The target was a phage integrase SAM-like domain-containing protein from Nocardia.

Target sequence: MAGLIDRVGIDEALKVVETEQEAEFGTVLLVEWLTKYVNSLTGVQDDGRRKYLAYIRNDIIPFFGERAPLDAVTQDTDAAWIVYLQQDKGNAPKTISDKHAILSAMLRAAVEQRPVPLLPYNPCAGMRLPRHDWA

Starting nanobody, numbered sequentially along the chain: QVQLVESGGGLVQAGGSLRLSCAASRSISNWIRIGWYRQAPGKQRELVADIYNSGTTSYADSVKGRFTIARDNAKNTAYLQMNSLKPEDTAVYYCNAKDPGEGGKELWGQGTQVTVSS

Backbone model:
């Protein structure tokens, strides 16, 4: 069930980015890519789509900025965003993990764009996340 | 606490140049965005220019071709080079940034006055 939902959405997002427009790393706005990706998901219920759009508006863009280019997300700024979610937003580890997973998936899709990737690598890959209540 | 301190403002004749500086109290090499805003009396604060960690810059239409934003990571300073100044450029100029080490909080300087005479 879940795999089919994600496959259809990802396929549509990839198709939209295949235009003949010349692409340079960092020329696409973060908010534009993330919003397009979420809106292209076809197997997600409306509540799930609204949740992801809320993550973008309330948690991602307030930190990175409305005019941030896609490549403003780096390993260092991703780590800082996790601290922001934990310390400023007071999010629990599970919530941070959920929000980070969707950002990582959206950026993985940007790396996988053809004919030209929008990013050279996924800056969120392999990021260590906070753990609940470990000594 | 991280501090932003603007300098380089003053009185200049129309057609002249000024270079504003925004000095940070820590390294800026990993800052996402540094920007300059201005506010003239009785007007709303407006974005003049910004620069992202990727090197991408943007400018307000009213200053394109006349102003250049840059950063010098070795000096922890951002600059606004203002050429061909006009009386309508008269304002208090504010430096603004997001520091990832501060949870992405926006930081503001106290501002520096630029006055362009006819």
């Amino acid at each position: 069930m879940a795999g089919l939902i994600d496959r259809v959405g990802i396929d549509e997002a990839l198709k939209v980015v295949e235009t003949e427009q010349e692409a340079e790393f960092g020329t696409v706005l973060l908010v534009e890519w993330l919003t397009k990706y979420v809106n292209s998901l076809t197997g997600v219920q409306d509540d799930g789509r609204r949740k992801y759009l809320a993550y973008i508006r309330n948690d991602i863009i307030p930190f990175f900025g409305e005019r941030a280019p896609l490549d403003a997300v780096t390993q260092d700024t991703d780590a800082a965003w996790i601290v922001y979610l934990q310390q400023d937003k007071g999010n629990a580890p599970k919530t941070i993990s959920d929000k980070h997973a969707i950002l990582s998936a959206m950026l993985r899709a940007a790396v996988e764009q053809r004919p030209v990737p929008l990013l050279p690598y996924n800056p969120c890959a392999g990021m260590r996340l906070p753990r609940h209540d470990w000594a | 606490q991280v501090q932003l301190v603007e300098s380089g403002g003053g009185l200049v004749q129309a057609g002249g140049s000024l270079r504003l500086s925004c000095a940070a109290s820590r390294s800026i090499s990993n800052w996402i965005r540094i920007g300059w805003y201005r506010q003239a009396p009785g007007k709303q604060r407006e974005l003049v220019a910004d620069i992202y960690n990727s090197g991408t810059t943007s400018y307000a239409d009213s200053v394109k071709g006349r102003f250049t934003i840059a950063r010098d990571n070795a000096k922890n300073t951002a600059y606004l080079q203002m050429n061909s100044l006009k009386p309508e450029d008269t304002a208090v100029y504010y430096c603004n940034a997001k520091d990832p080490g501060e949870g992405g909080k926006e930081l503001w300087g106290q501002g520096t006055q630029v006055t362009v005479s006819s």

All structures and changes in binding described here were computed, not measured.

The first step was Y52L, in the binder's CDR2. The tyrosine lay against the target's loop residues R67, A68 and P69 and hydrogen-bonded to the A68 backbone. Under this mutation, the predicted interaction was strongly disfavoured. The variant could not be placed reliably on the target, which suggested that leucine was a poor substitute for a broad ring.

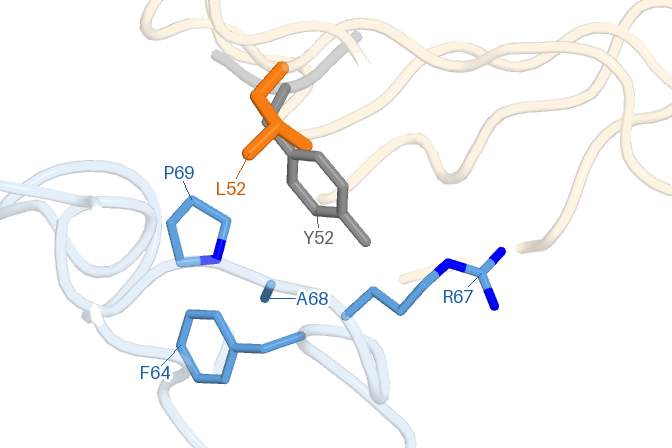
Y52L near target R67, A68 and P69, with the old side chain gray, the new one orange and target residues blue. Dashes in these pictures mark polar contacts in a single prediction; only those that persist from model to model count as bonds in the text.

G103K changed a CDR3 glycine that only grazed the target's F63, Y84 and D88. Against the current lead, still the starting design, predicted binding was about equivalent, and the mutation was set aside. The binder shifted and the lysine merely brushed D88, so the opposite charges apparently offered little.

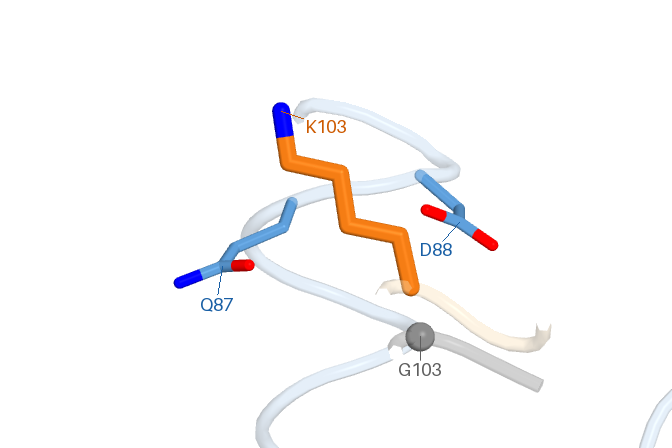
G103K beside target Q87 and D88.

Y52E put an acid in place of the tyrosine covering target residues R67 to P69. This variant was predicted to bind far less strongly than the current lead. No convincing binding arrangement emerged. Glutamate might in principle have paired with R67, but probably could not replace the ring's flat surface.

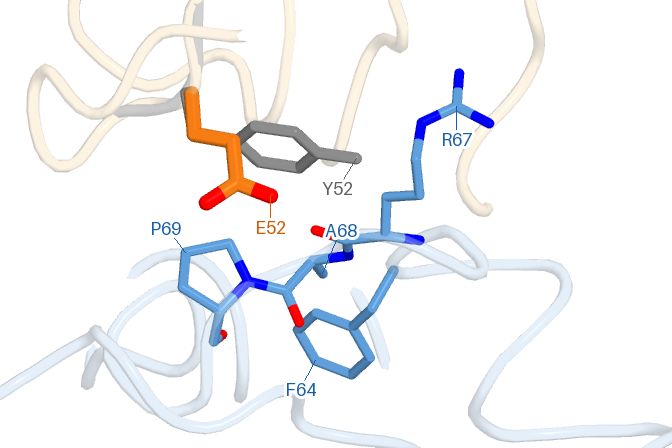
Y52E with target F64, R67, A68 and P69.

S54N altered a CDR2 serine that touched and hydrogen-bonded to the target's D71. Binding was expected to be stronger, and this variant became the current lead. Asparagine kept both interactions and also reached P69. As the binder shifted, its N30 met target D76, while its Y52 lost the hydrogen bond to A68. The extra reach plausibly helped, although the repositioning may have contributed too.

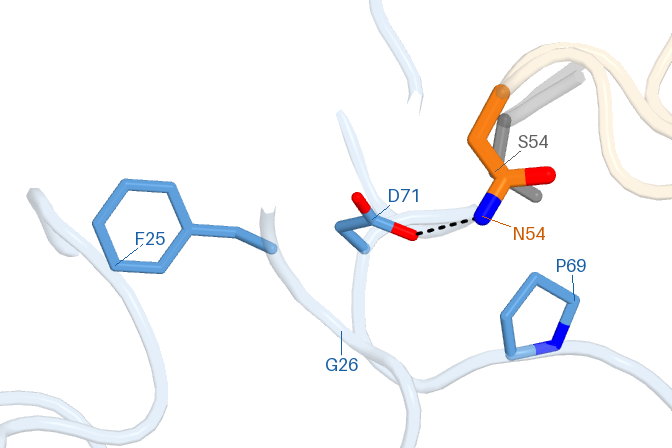
S54N with target F25, G26, P69 and D71.

N54M then replaced that asparagine, which contacted target P69 and D71 and hydrogen-bonded to the latter. The modelled interaction was favoured, and the mutation was carried forward. Methionine rested against D71 and T74, and another shift brought binder T56 against P69. Target R67 lost its salt bridge to binder D50 and its hydrogen bond to binder S58. The gain despite these losses suggested that side-chain reach mattered more at position 54 than a hydrogen bond.

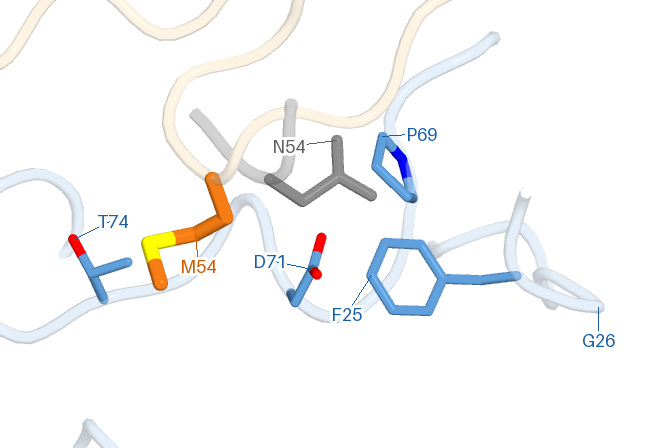
N54M with target P69, D71 and T74.

T56W enlarged the CDR2 threonine now resting on target P69. Compared with the current lead, predicted binding was much weaker. The model found no dependable placement for the variant, perhaps because the bulky indole could not be accommodated beside this loop.

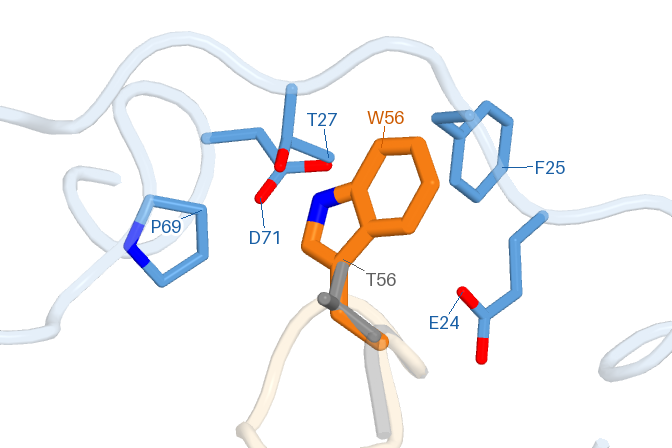
T56W with target E24, F25, T27, P69 and D71.

Y52W exchanged one aromatic residue for another. In the current lead, the tyrosine covered target R67, A68 and P69 and hydrogen-bonded to the R67 backbone. The variant was predicted to bind more strongly and took over as the current lead.

Tryptophan covered the same three residues without that hydrogen bond. Elsewhere, binder D50 regained its salt bridge to R67 and binder K98 met target F64, although binder R33 came close to the like-charged R67. Together with the leucine and glutamate results, this pointed to a broad aromatic face as the useful feature, since such a face can lie flat against proline and arginine.

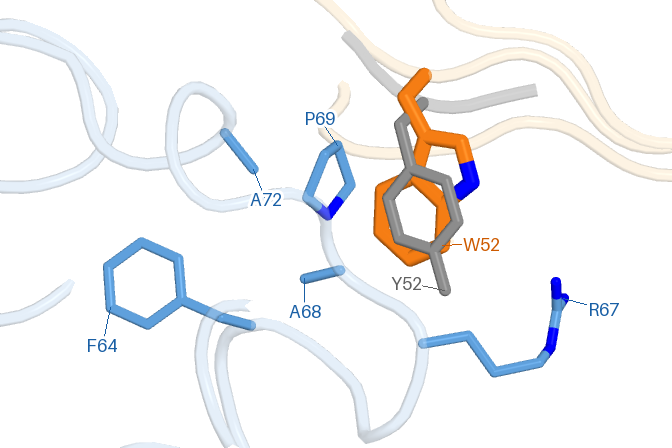
Y52W with target F64, R67, A68, P69 and A72.

M54K introduced a positive charge where methionine lay against target D71 and T74. Binding was expected to be on par with the current lead's, and methionine stayed. Lysine touched the same two residues and formed no salt bridge with D71. Both side chains are long and flexible, so length again seemed to matter more than the chemistry of the tip.

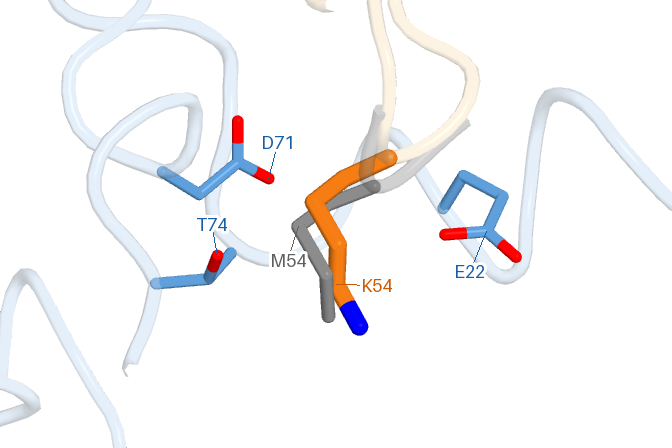
M54K with target E22, D71 and T74.

G103D placed an acid at the glycine that lightly touched target F63, Y84 and D88. The predicted interaction was heavily disfavoured. Aspartate pressed against the likewise negative D88, the binder moved, and its K98 lost contact with target F64. Because the larger lysine had been tolerated here, charge repulsion was a likelier cause than size.

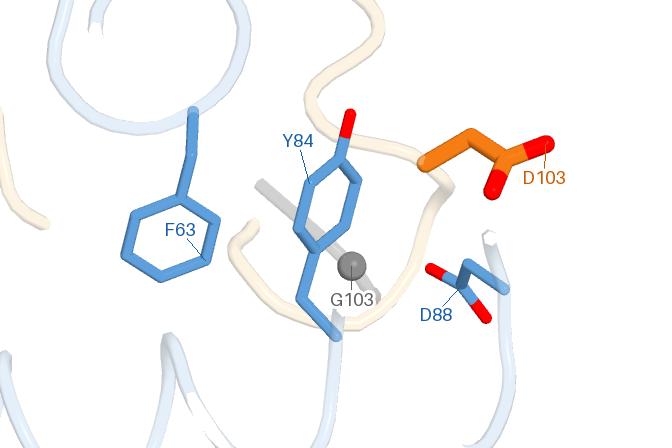
G103D with target F63, Y84 and D88.

K98R changed the CDR3 lysine lying along the target's F63 and F64. Set against the current lead, computed binding was much the same, so lysine was retained. Arginine hydrogen-bonded to the backbone of P62 and F63, as lysine had in the starting design. Either long, basic side chain seemed to suit this stretch of helix.

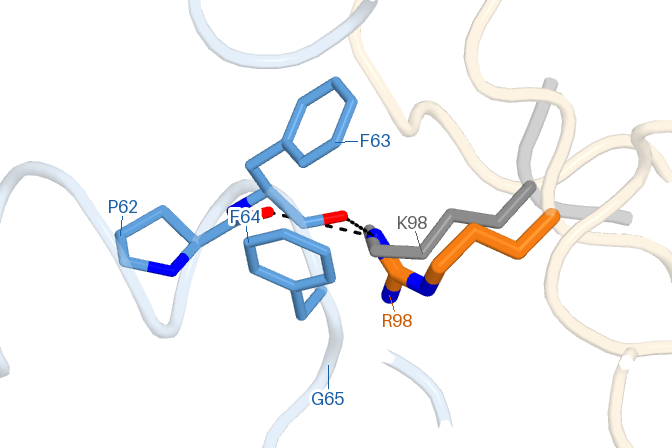
K98R with target P62, F63, F64 and G65.

T56I replaced a threonine that by then made only glancing contact with target P69 and D71. This variant was predicted to bind far more weakly than the current lead, and it had no well-defined position on the target. Isoleucine and tryptophan are both larger and less polar than threonine, so either crowding or loss of the hydroxyl could have been responsible.

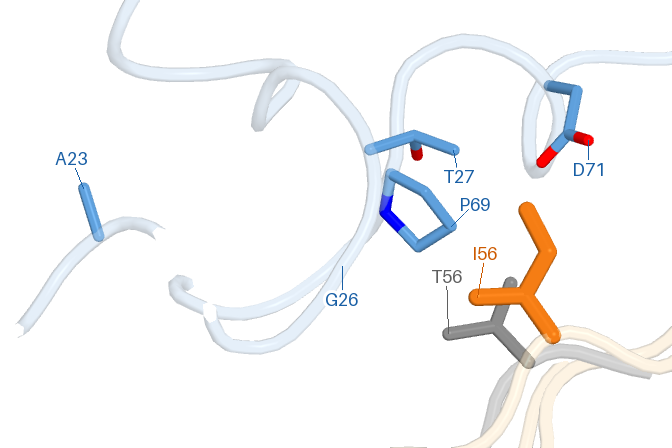
T56I with target A23, G26, T27, P69 and D71.

R33G removed the CDR1 arginine that sat near the positive charge of target R67. Binding was expected to be much weaker than the current lead's. Glycine made no lasting contact, though binder Y37 and L47 now engaged R67 and binder T56 hydrogen-bonded to D71. These contacts did not explain the loss. Possibly the arginine supported the binder's own shape, or glycine made the backbone too flexible.

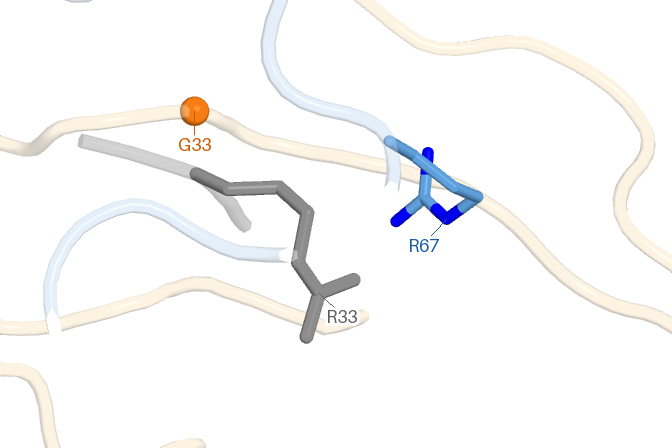
R33G beside target R67.

I32V shortened the CDR1 isoleucine nestled against target F63 and T77. The modelled interaction was markedly disfavoured. Valine still touched both and added F64, while binder K98 lost its own contact with F64. So large a loss was hard to read from the contacts, but isoleucine's extra carbon may have given a snugger fit.

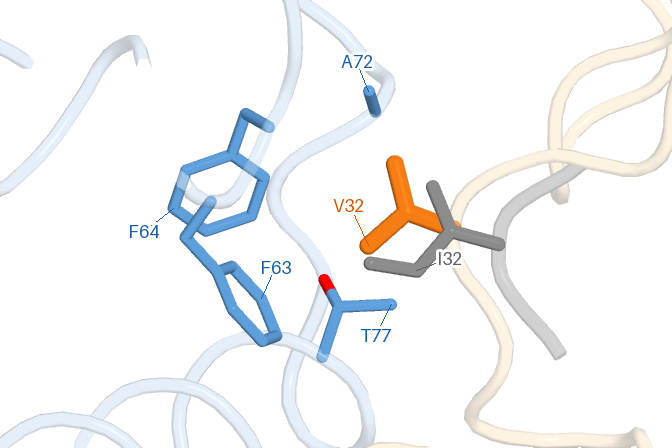
I32V with target F63, F64, A72 and T77.

D50S replaced the CDR2 aspartate that formed a salt bridge with target R67. Relative to the current lead, predicted binding was far weaker. No trustworthy complex was obtained, consistent with a short, neutral serine being unable to hold the arginine.

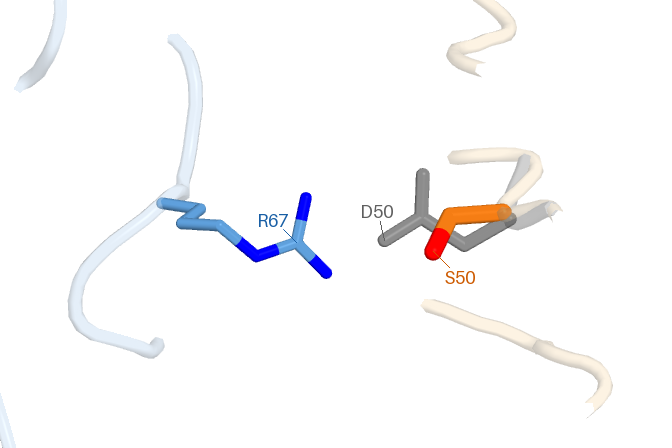
D50S beside target R67.

G104V added a side chain to a CDR3 glycine that just skimmed target F63. The variant was predicted to bind more strongly and became the current lead. Valine settled against P62 and Y84, probably covering nonpolar surface that glycine had left exposed.

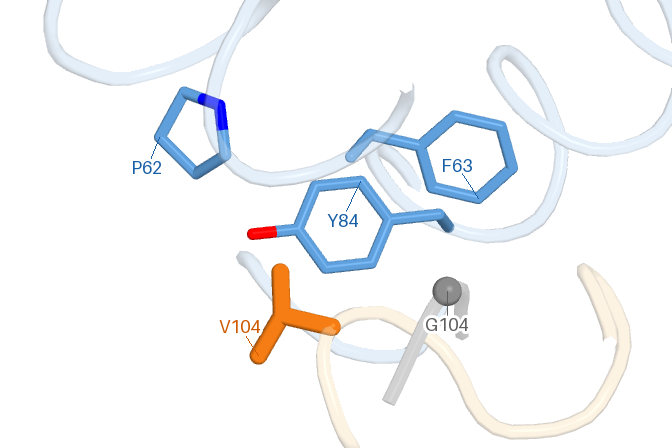
G104V with target P62, F63 and Y84.

D50N swapped the aspartate paired with target R67 for its neutral amide counterpart. Expected binding fell far below the current lead's. The binder shifted, and asparagine kept no persistent contact with the target. Since it is nearly the same shape as aspartate, this result and that of D50S implicated the negative charge, even though an earlier lead had managed without the salt bridge.

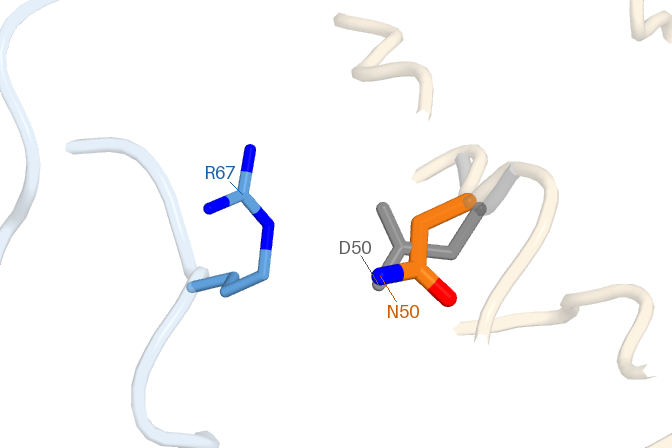
D50N beside target R67.

The best design overall carried Y52W, S54M (by way of asparagine) and G104V. It was predicted to bind far more strongly than the starting nanobody, with a confidently modelled interface.

Final sequence: QVQLVESGGGLVQAGGSLRLSCAASRSISNWIRIGWYRQAPGKQRELVADIWNMGTTSYADSVKGRFTIARDNAKNTAYLQMNSLKPEDTAVYYCNAKDPGEGVKELWGQGTQVTVSS

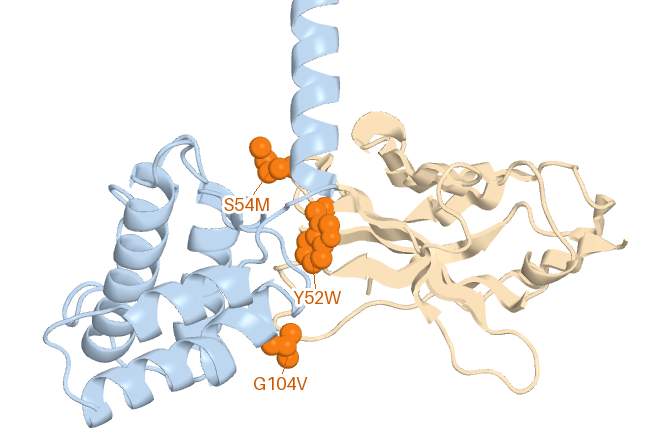
The whole final complex, with the target pale blue, the binder pale orange and side chains that differ from the start as orange spheres.

Along the target's R67 to P69 loop, the predictions favoured a large aromatic residue at binder position 52, tryptophan above tyrosine, with aspartate at 50 to pair with R67 and a small, polar threonine at 56 beside P69. Over target D71 and T74, they favoured a long side chain at 54, either methionine or lysine. Binder N53, never varied, hydrogen-bonded to the target's A72 backbone.

On the target's helical surface, the predictions favoured isoleucine at binder position 32 against F63 and T77, lysine or arginine at 98 by the P62 and F63 backbone, and nonpolar valine at 104 against P62 and Y84. Binder P100, also untested, lay against F63 and A80.

The changes to avoid, as far as the predictions went, were losing the ring at 52 or the charge at 50, putting a larger hydrophobic residue at 56, shortening I32, replacing R33 with glycine, and placing an acid at 103 next to the target's D88.